# A nanobody against a phage head-tail adaptor

The binder covered a surface of the phage head-tail adaptor built mostly from strands, with exposed prolines and aromatic rings bordered by glycine-containing loops and charged side chains.

Target sequence, possibly one domain of the protein: MKIGKMDKRITLLRPIPSEDGYGGFHTDYEEEGKIWAQVIQTNYAEQEAQGTLMNREQLRLKIRPRKDIRRGWQFKLSGEIYEIETVDNTYRDSTTLIVHRYEQGV

Starting nanobody (VHH), 116 residues: QVQLQESGGGLVQAGGSLRLSCAASGNTSDISSMGWYRQAPGKEREFVAGIFYDAPAYADSVKGRFTISRDNAKNTVYLQMNSLKPEDTAVYYCAAKKRYSSEEYWGQGTQVTVSS

A model of the two together, with the target as the first chain:
Amino acid sequence: MKIGKMDKRITLLRPIPSEDGYGGFHTDYEEEGKIWAQVIQTNYAEQEAQGTLMNREQLRLKIRPRKDIRRGWQFKLSGEIYEIETVDNTYRDSTTLIVHRYEQGV
Amino acid sequence: QVQLQESGGGLVQAGGSLRLSCAASGNTSDISSMGWYRQAPGKEREFVAGIFYDAPAYADSVKGRFTISRDNAKNTVYLQMNSLKPEDTAVYYCAAKKRYSSEEYWGQGTQVTVSS
Repeated sequence: MKIGKMDKRITLLRPIPSEDGYGGFHTDYEEEGKIWAQVIQTNYAEQEAQGTLMNREQLRLKIRPRKDIRRGWQFKLSGEIYEIETVDNTYRDSTTLIVHRYEQGV
Repeated sequence: QVQLQESGGGLVQAGGSLRLSCAASGNTSDISSMGWYRQAPGKEREFVAGIFYDAPAYADSVKGRFTISRDNAKNTVYLQMNSLKPEDTAVYYCAAKKRYSSEEYWGQGTQVTVSS
């Protein structure tokens, strides 16, 4: 079945418990499946991360409606990993995701 | 800077329950993880329970007895401790970490004592 303008295949990654000894601050991920998405906006900005300025790529994506995705989930798109920061379910016919990743500047 | 304040510790008989709270204040934006560690006299500090956004994790020794929860609006994490055992006696420390930061924030600890 054709999903209209949803032409990107993403692999969802759900955060799962990690028993990483001291610290408890590592998160593991489990593949939750693959879905279709539409990238509707791409933005770039410099932002400090781990004490260093890095380029922050932010995407706005549209996917079919679902209620299980939460902040902190990730997905793979074209070999890159993005982390979900906002899940917007205000529209009944779609879910909108705001996601980011950091990349080295050129 | 983030400051963490624990509360809810005390003395309880074995089999009893306590609820710990840890409130974060200061620059609390982007705290991705909060959790609890404990240290008994003469022992190393050990992980008890933590929560990454909405995803909880527990040490094996407390699974099924302890429940961690988080109120993101208040930047507060709770540890419900049920079926307490004398070996749960320790100073319990709250900890927090911001996403993409190596810096860890720690509370001063709250004593939990479980009498047999």

Numbering runs sequentially along each chain and follows no antibody scheme. Every structure and every effect on binding came from computation, not experiment. Each trial made substitutions in the parent sequence, the best design up to that point, and was compared with it.

## The CDR3 tip and CDR2 turn

Trial 1 was R99Y + Y100->L's test of CDR3: it made the substitutions R99->Y + Y100->L. Binder R99 had formed a salt bridge with target E83, while binder Y100 had hydrogen-bonded to target Q50, E83 and H100 and packed against H100 and Y102. With both changes, the binder was predicted to bind far worse. No reliable pose emerged. Losing the charge pair and the tyrosine's polar ring together probably unseated the loop.

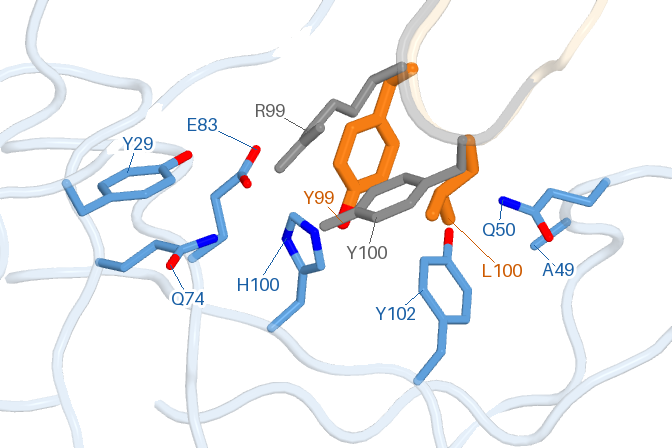
R99->Y + Y100->L overlaid on the parent's pose near target E83, H100 and Y102, with old side chains gray, new ones orange and target residues blue. Here and below, any dashes link polar atoms that lie close in one sampled model; only those that persist from model to model count as bonds in the text.

Trial 2 made D54->S + P56->G in CDR2, where the old residues had only grazed target R70 and P17, respectively. The predicted result was a gain in binding, and both were carried forward. The new residues remained marginal, but binder A55 now packed on target P17 and framework F47 on target E19. The turn may have settled differently, although neither substitution could be credited alone.

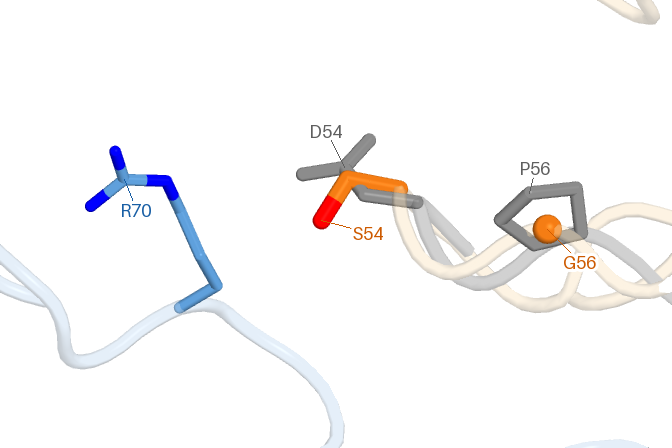
D54->S + P56->G, shown with target R70.

Trial 3 made A55->D, replacing the alanine that rested on target P17. The predictions marked it as a large setback. The aspartate lost that packing and merely brushed target P15 and W73. A carboxylate, which is costly to take out of water, probably suited these nonpolar rings poorly.

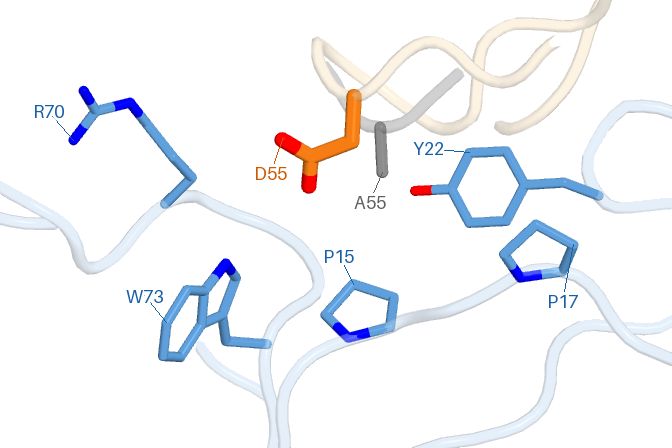
A55->D among target P15, P17, R70 and W73.

Trial 4 made S54->L + Y100->P. Binder S54 had skimmed target R70, and binder Y100 had engaged target H100 and Y102. This variant was predicted to be a much weaker binder than the parent sequence. Its placement was uncertain. Proline removes the aromatic ring and restricts the backbone, a plausible cause, though the leucine may have contributed.

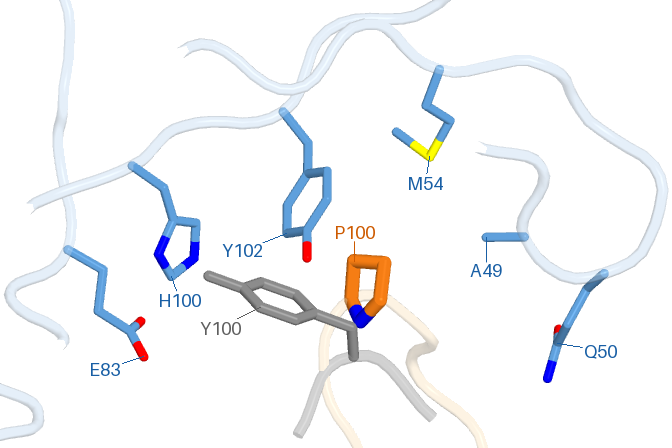
Y100->P near target Q50, H100 and Y102.

## CDR1 and CDR2 along the strands

Trial 5 made G35->E + S54->Y, at positions that had lightly touched target F25 and R70, respectively. The pair worsened predicted binding sharply. The complex could not be modelled with confidence. Glutamate may have brought unwelcome charge and bulk near the target's phenylalanine, but its effect was inseparable from the tyrosine's.

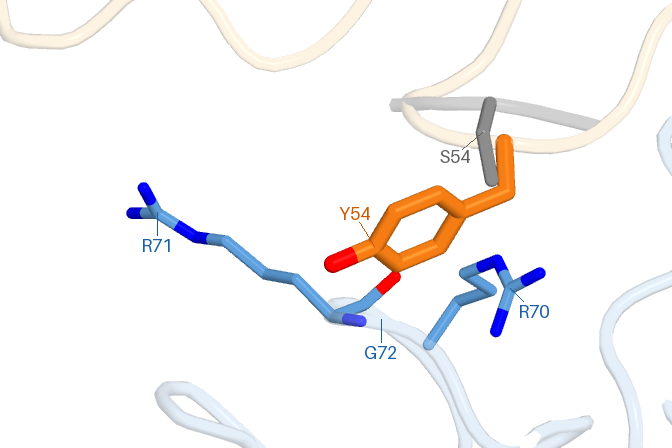
S54->Y overlaid on the parent's pose beside target R70, R71 and G72.

Trial 6 made M34->Y + F52->T. Binder M34 had been peripheral to target F25, whereas binder F52 had lain across target P15, P17, T27 and G72. Against the parent sequence, the variant was expected to bind far more weakly. It had no dependable binding geometry. Threonine was probably too small to cover that patch, and tyrosine at 34, usually an inward-facing position, may have strained the nanobody's core.

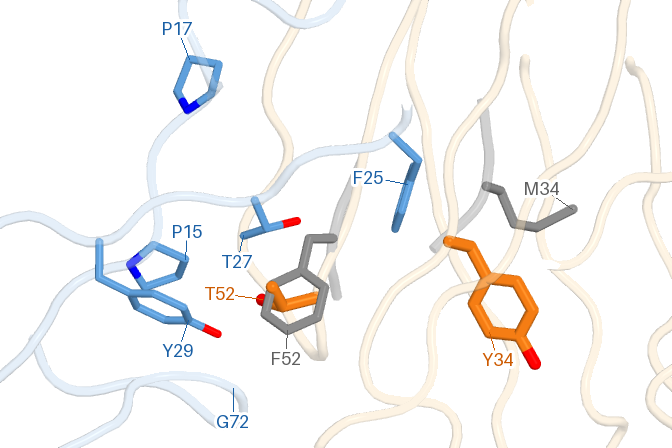
M34->Y + F52->T near target P15, P17, F25 and T27.

Trial 7 made R99->H + Y100->F in CDR3, replacing the residues that paired with target E83 and hydrogen-bonded to target H100. With these in place, the binder was predicted to bind much worse. No trustworthy pose was found. Histidine is shorter than arginine and mostly neutral, and phenylalanine lacks a hydroxyl, so retaining an aromatic ring apparently could not offset the polar losses.

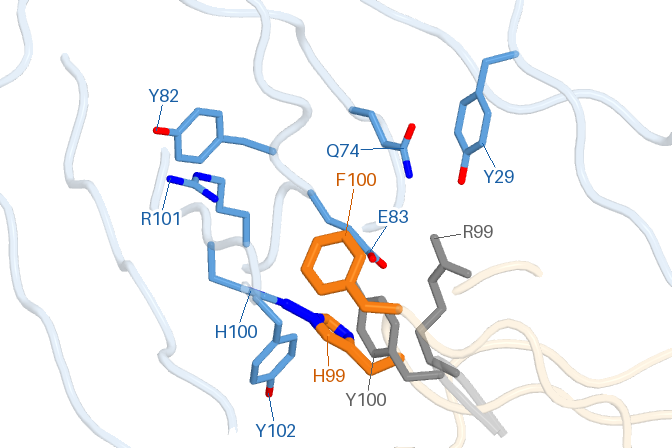
R99->H + Y100->F near target E83, H100 and Y102.

Trial 8 made D30->S + F52->M. Binder D30 had formed a salt bridge with target R71, and binder F52 had covered the patch around target P15 and P17. The computed result was a large loss in binding. The binder's position was unresolved. Flexible methionine may be a poor stand-in for a flat ring, but the missing charge could also explain the loss.

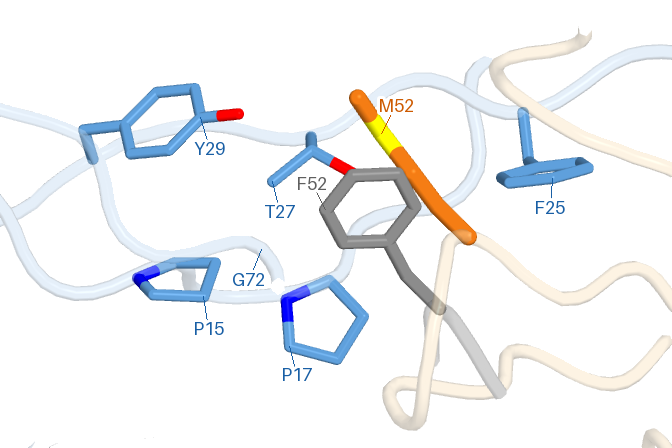
F52->M near target P15, P17, T27 and G72.

Trial 9 made S54->V alone, where serine had made only glancing contact with target R70. The predictions indicated a setback. Valine did pack on R70, so added contact was not enough. Its branched, nonpolar side chain may have fitted this turn less comfortably than a small polar one.

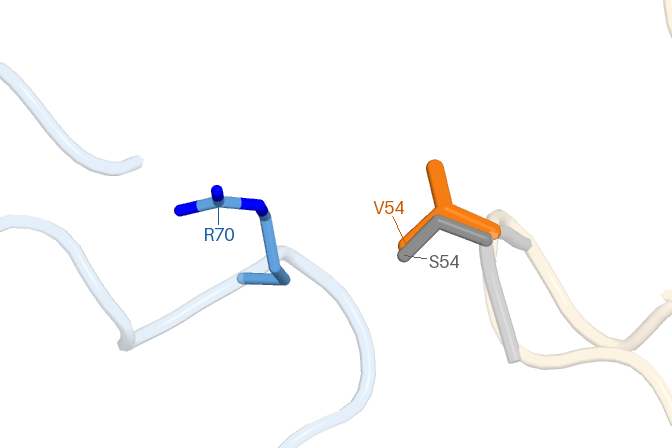
S54->V beside target R70.

Trial 10 made Y53->S, replacing a CDR2 ring that had packed on target R71 and G72. The variant was predicted to be a far weaker binder. It lacked a convincing pose. This single substitution suggested that the ring itself mattered: tyrosine can lie along an arginine and over the exposed backbone of a glycine, while serine offers little surface for either.

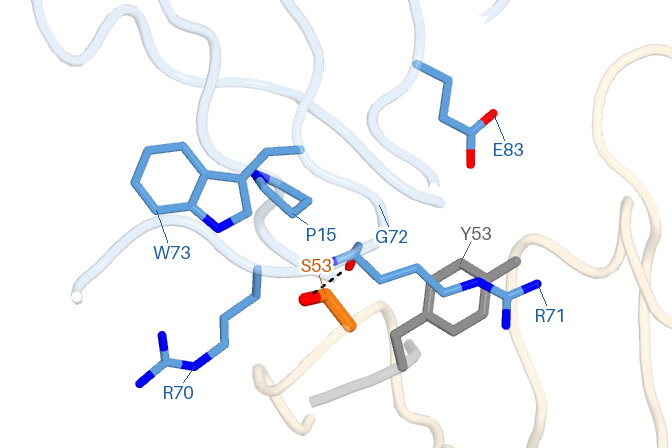
Y53->S near target R70, R71 and G72.

## Around target F25, P17 and R70

Trial 11 made S33->T + E104->P. Binder S33, in CDR1, had packed on target F25, and binder E104, in CDR3, had made no lasting target contact. The pair improved predicted binding and entered the parent sequence. Threonine still met F25, and proline stayed off the interface. The added methyl may have fitted the ring better, or proline may have stiffened CDR3, but the contacts did not distinguish these explanations.

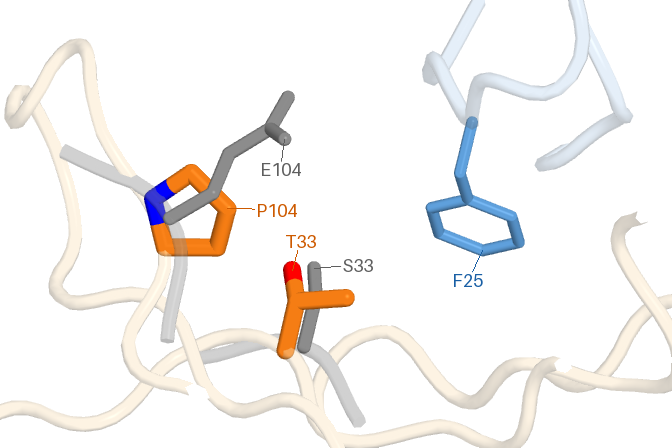
S33->T + E104->P, shown with target F25.

Trial 12 made A55->G + Y100->F. Binder A55 had rested on target P17, while binder Y100 had hydrogen-bonded to target H100 and packed on Y102. Compared with the parent sequence, the variant was expected to bind much more weakly. Its docking was indeterminate. Only a methyl and a hydroxyl had gone, suggesting that at least one mattered greatly, whether through contact or loop shape.

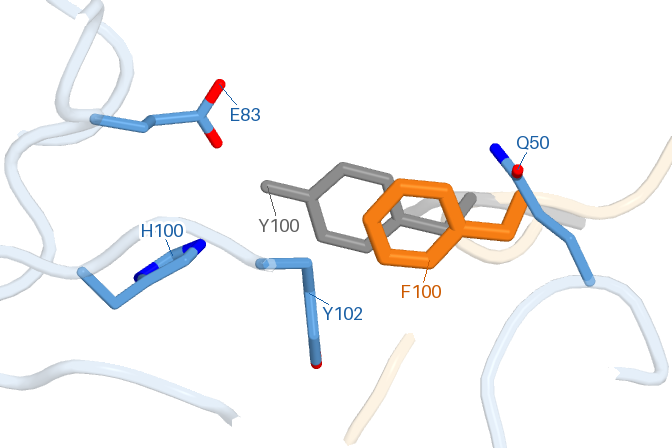
Y100->F overlaid on the parent's pose near target Q50, E83, H100 and Y102.

Trial 13 made S54->D, restoring the starting residue where serine had grazed target R70. The binder was predicted to bind about equally well, and serine was kept. Aspartate packed on R70 and formed a salt bridge with it, whose benefit may have been cancelled by the cost of shedding water. The tie hinted that position 56 drove the gain in trial 2, although the parent sequence had changed since.

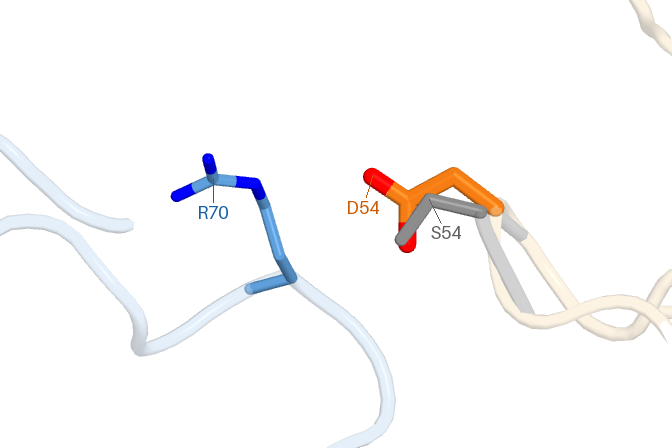
S54->D beside target R70.

Trial 14 made I51->R + A55->Y in CDR2. Binder I51 had scarcely reached target F25, and binder A55 had packed on target P17. The predicted result was a loss in binding. Arginine remained marginal, while tyrosine packed on target P15, P17, R70 and W73 and hydrogen-bonded to W73. Those richer contacts did not explain the loss. A charge at normally buried position 51 may have outweighed them, leaving the tyrosine's own value unknown.

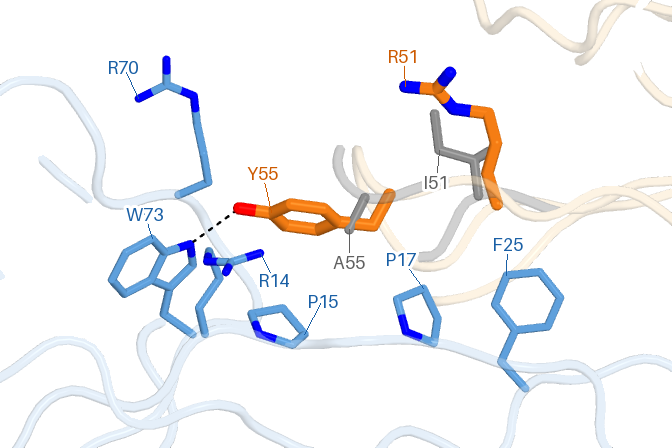
I51->R + A55->Y near target P15, P17, F25, R70 and W73.

Trial 15 made G56->S, where glycine had sat at the fringe of target P17. The predictions showed an improvement, and it was carried forward. Serine touched P17 just as lightly, so the contacts gave no explanation. It may have steadied the turn, being less floppy than glycine and less restrictive than the original proline.

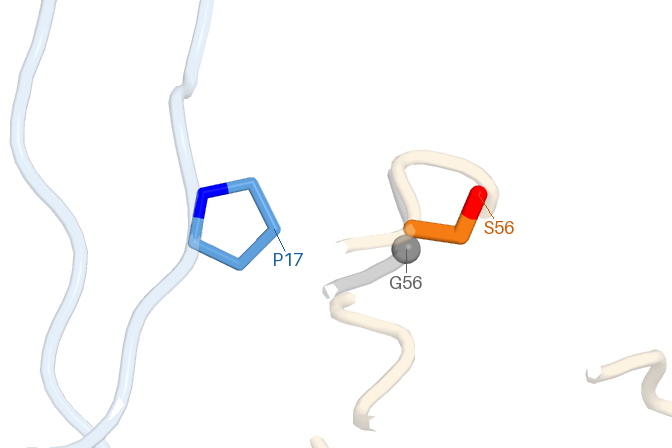
G56->S beside target P17.

Trial 16 made G50->R, at a CDR2 glycine that had only skirted target F25. The variant was predicted to be a much weaker binder than the parent sequence. Arginine packed on F25 and hydrogen-bonded to the target's G24 backbone, but the pose shifted. Binder Y37 lost its hold on target G23 and G24, and binder F47 left target E19. New contacts with target Y22, G23 and H26 did not compensate, suggesting that the long side chain had disrupted a close fit.

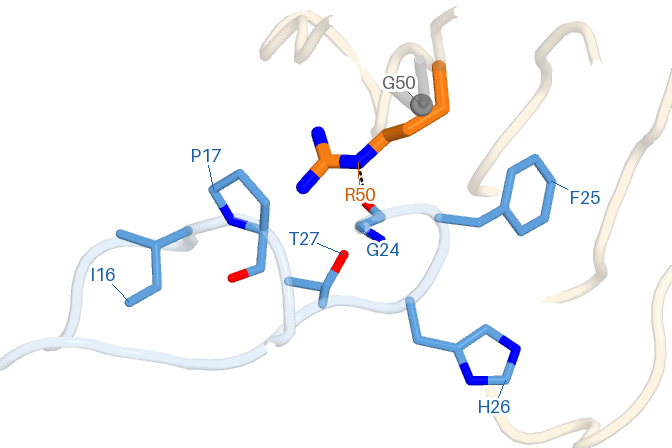
G50->R near target G24, F25 and H26.

## The whole interface

The best design came from trial 15 and differed from the start by S33->T + D54->S + P56->S + E104->P. It had a confidently modelled interface and was predicted to bind far better than the starting nanobody.

Final sequence: QVQLQESGGGLVQAGGSLRLSCAASGNTSDISTMGWYRQAPGKEREFVAGIFYSASAYADSVKGRFTISRDNAKNTVYLQMNSLKPEDTAVYYCAAKKRYSSEPYWGQGTQVTVSS

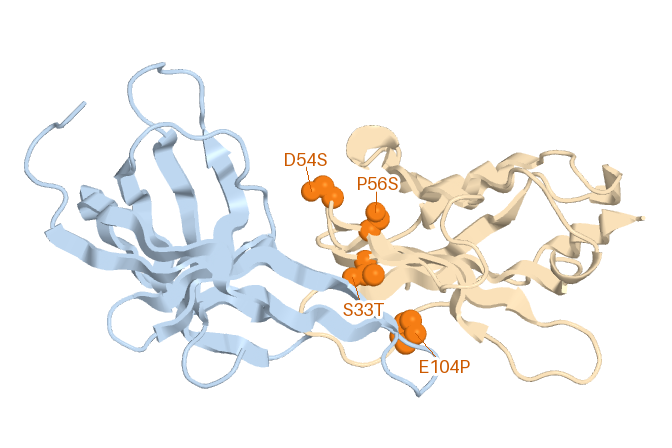
The final complex, with the target pale blue, the binder pale orange and side chains that differ from the start as orange spheres.

The predictions favored a close fit around target F25, supplied by binder T33, Y37, F47, A95 and K97, with Y37 also hydrogen-bonding to the target's G24 backbone and W106 resting on target G23. Glycine suited nearby binder position 50, and probably 35. Along the strands, binder F52 and the small, nonpolar A55 and A57 covered target P17, while the ring of binder Y53 lay on target R71 and G72.

The favored designs also kept binder D30 paired with target R71, binder R99 with target E83 and Y29, and binder Y100 against target Q50, H100 and Y102. Every variant altering 30, 52, 99 or 100 fared far worse in prediction, although none of these positions was changed alone.

In the CDR2 turn, the predictions favored serine or aspartate at 54 and serine at 56. They argued against valine at 54, aspartate at 55, losing the ring at 53, and crowding target F25 with long charged side chains, even when a substitution added contacts.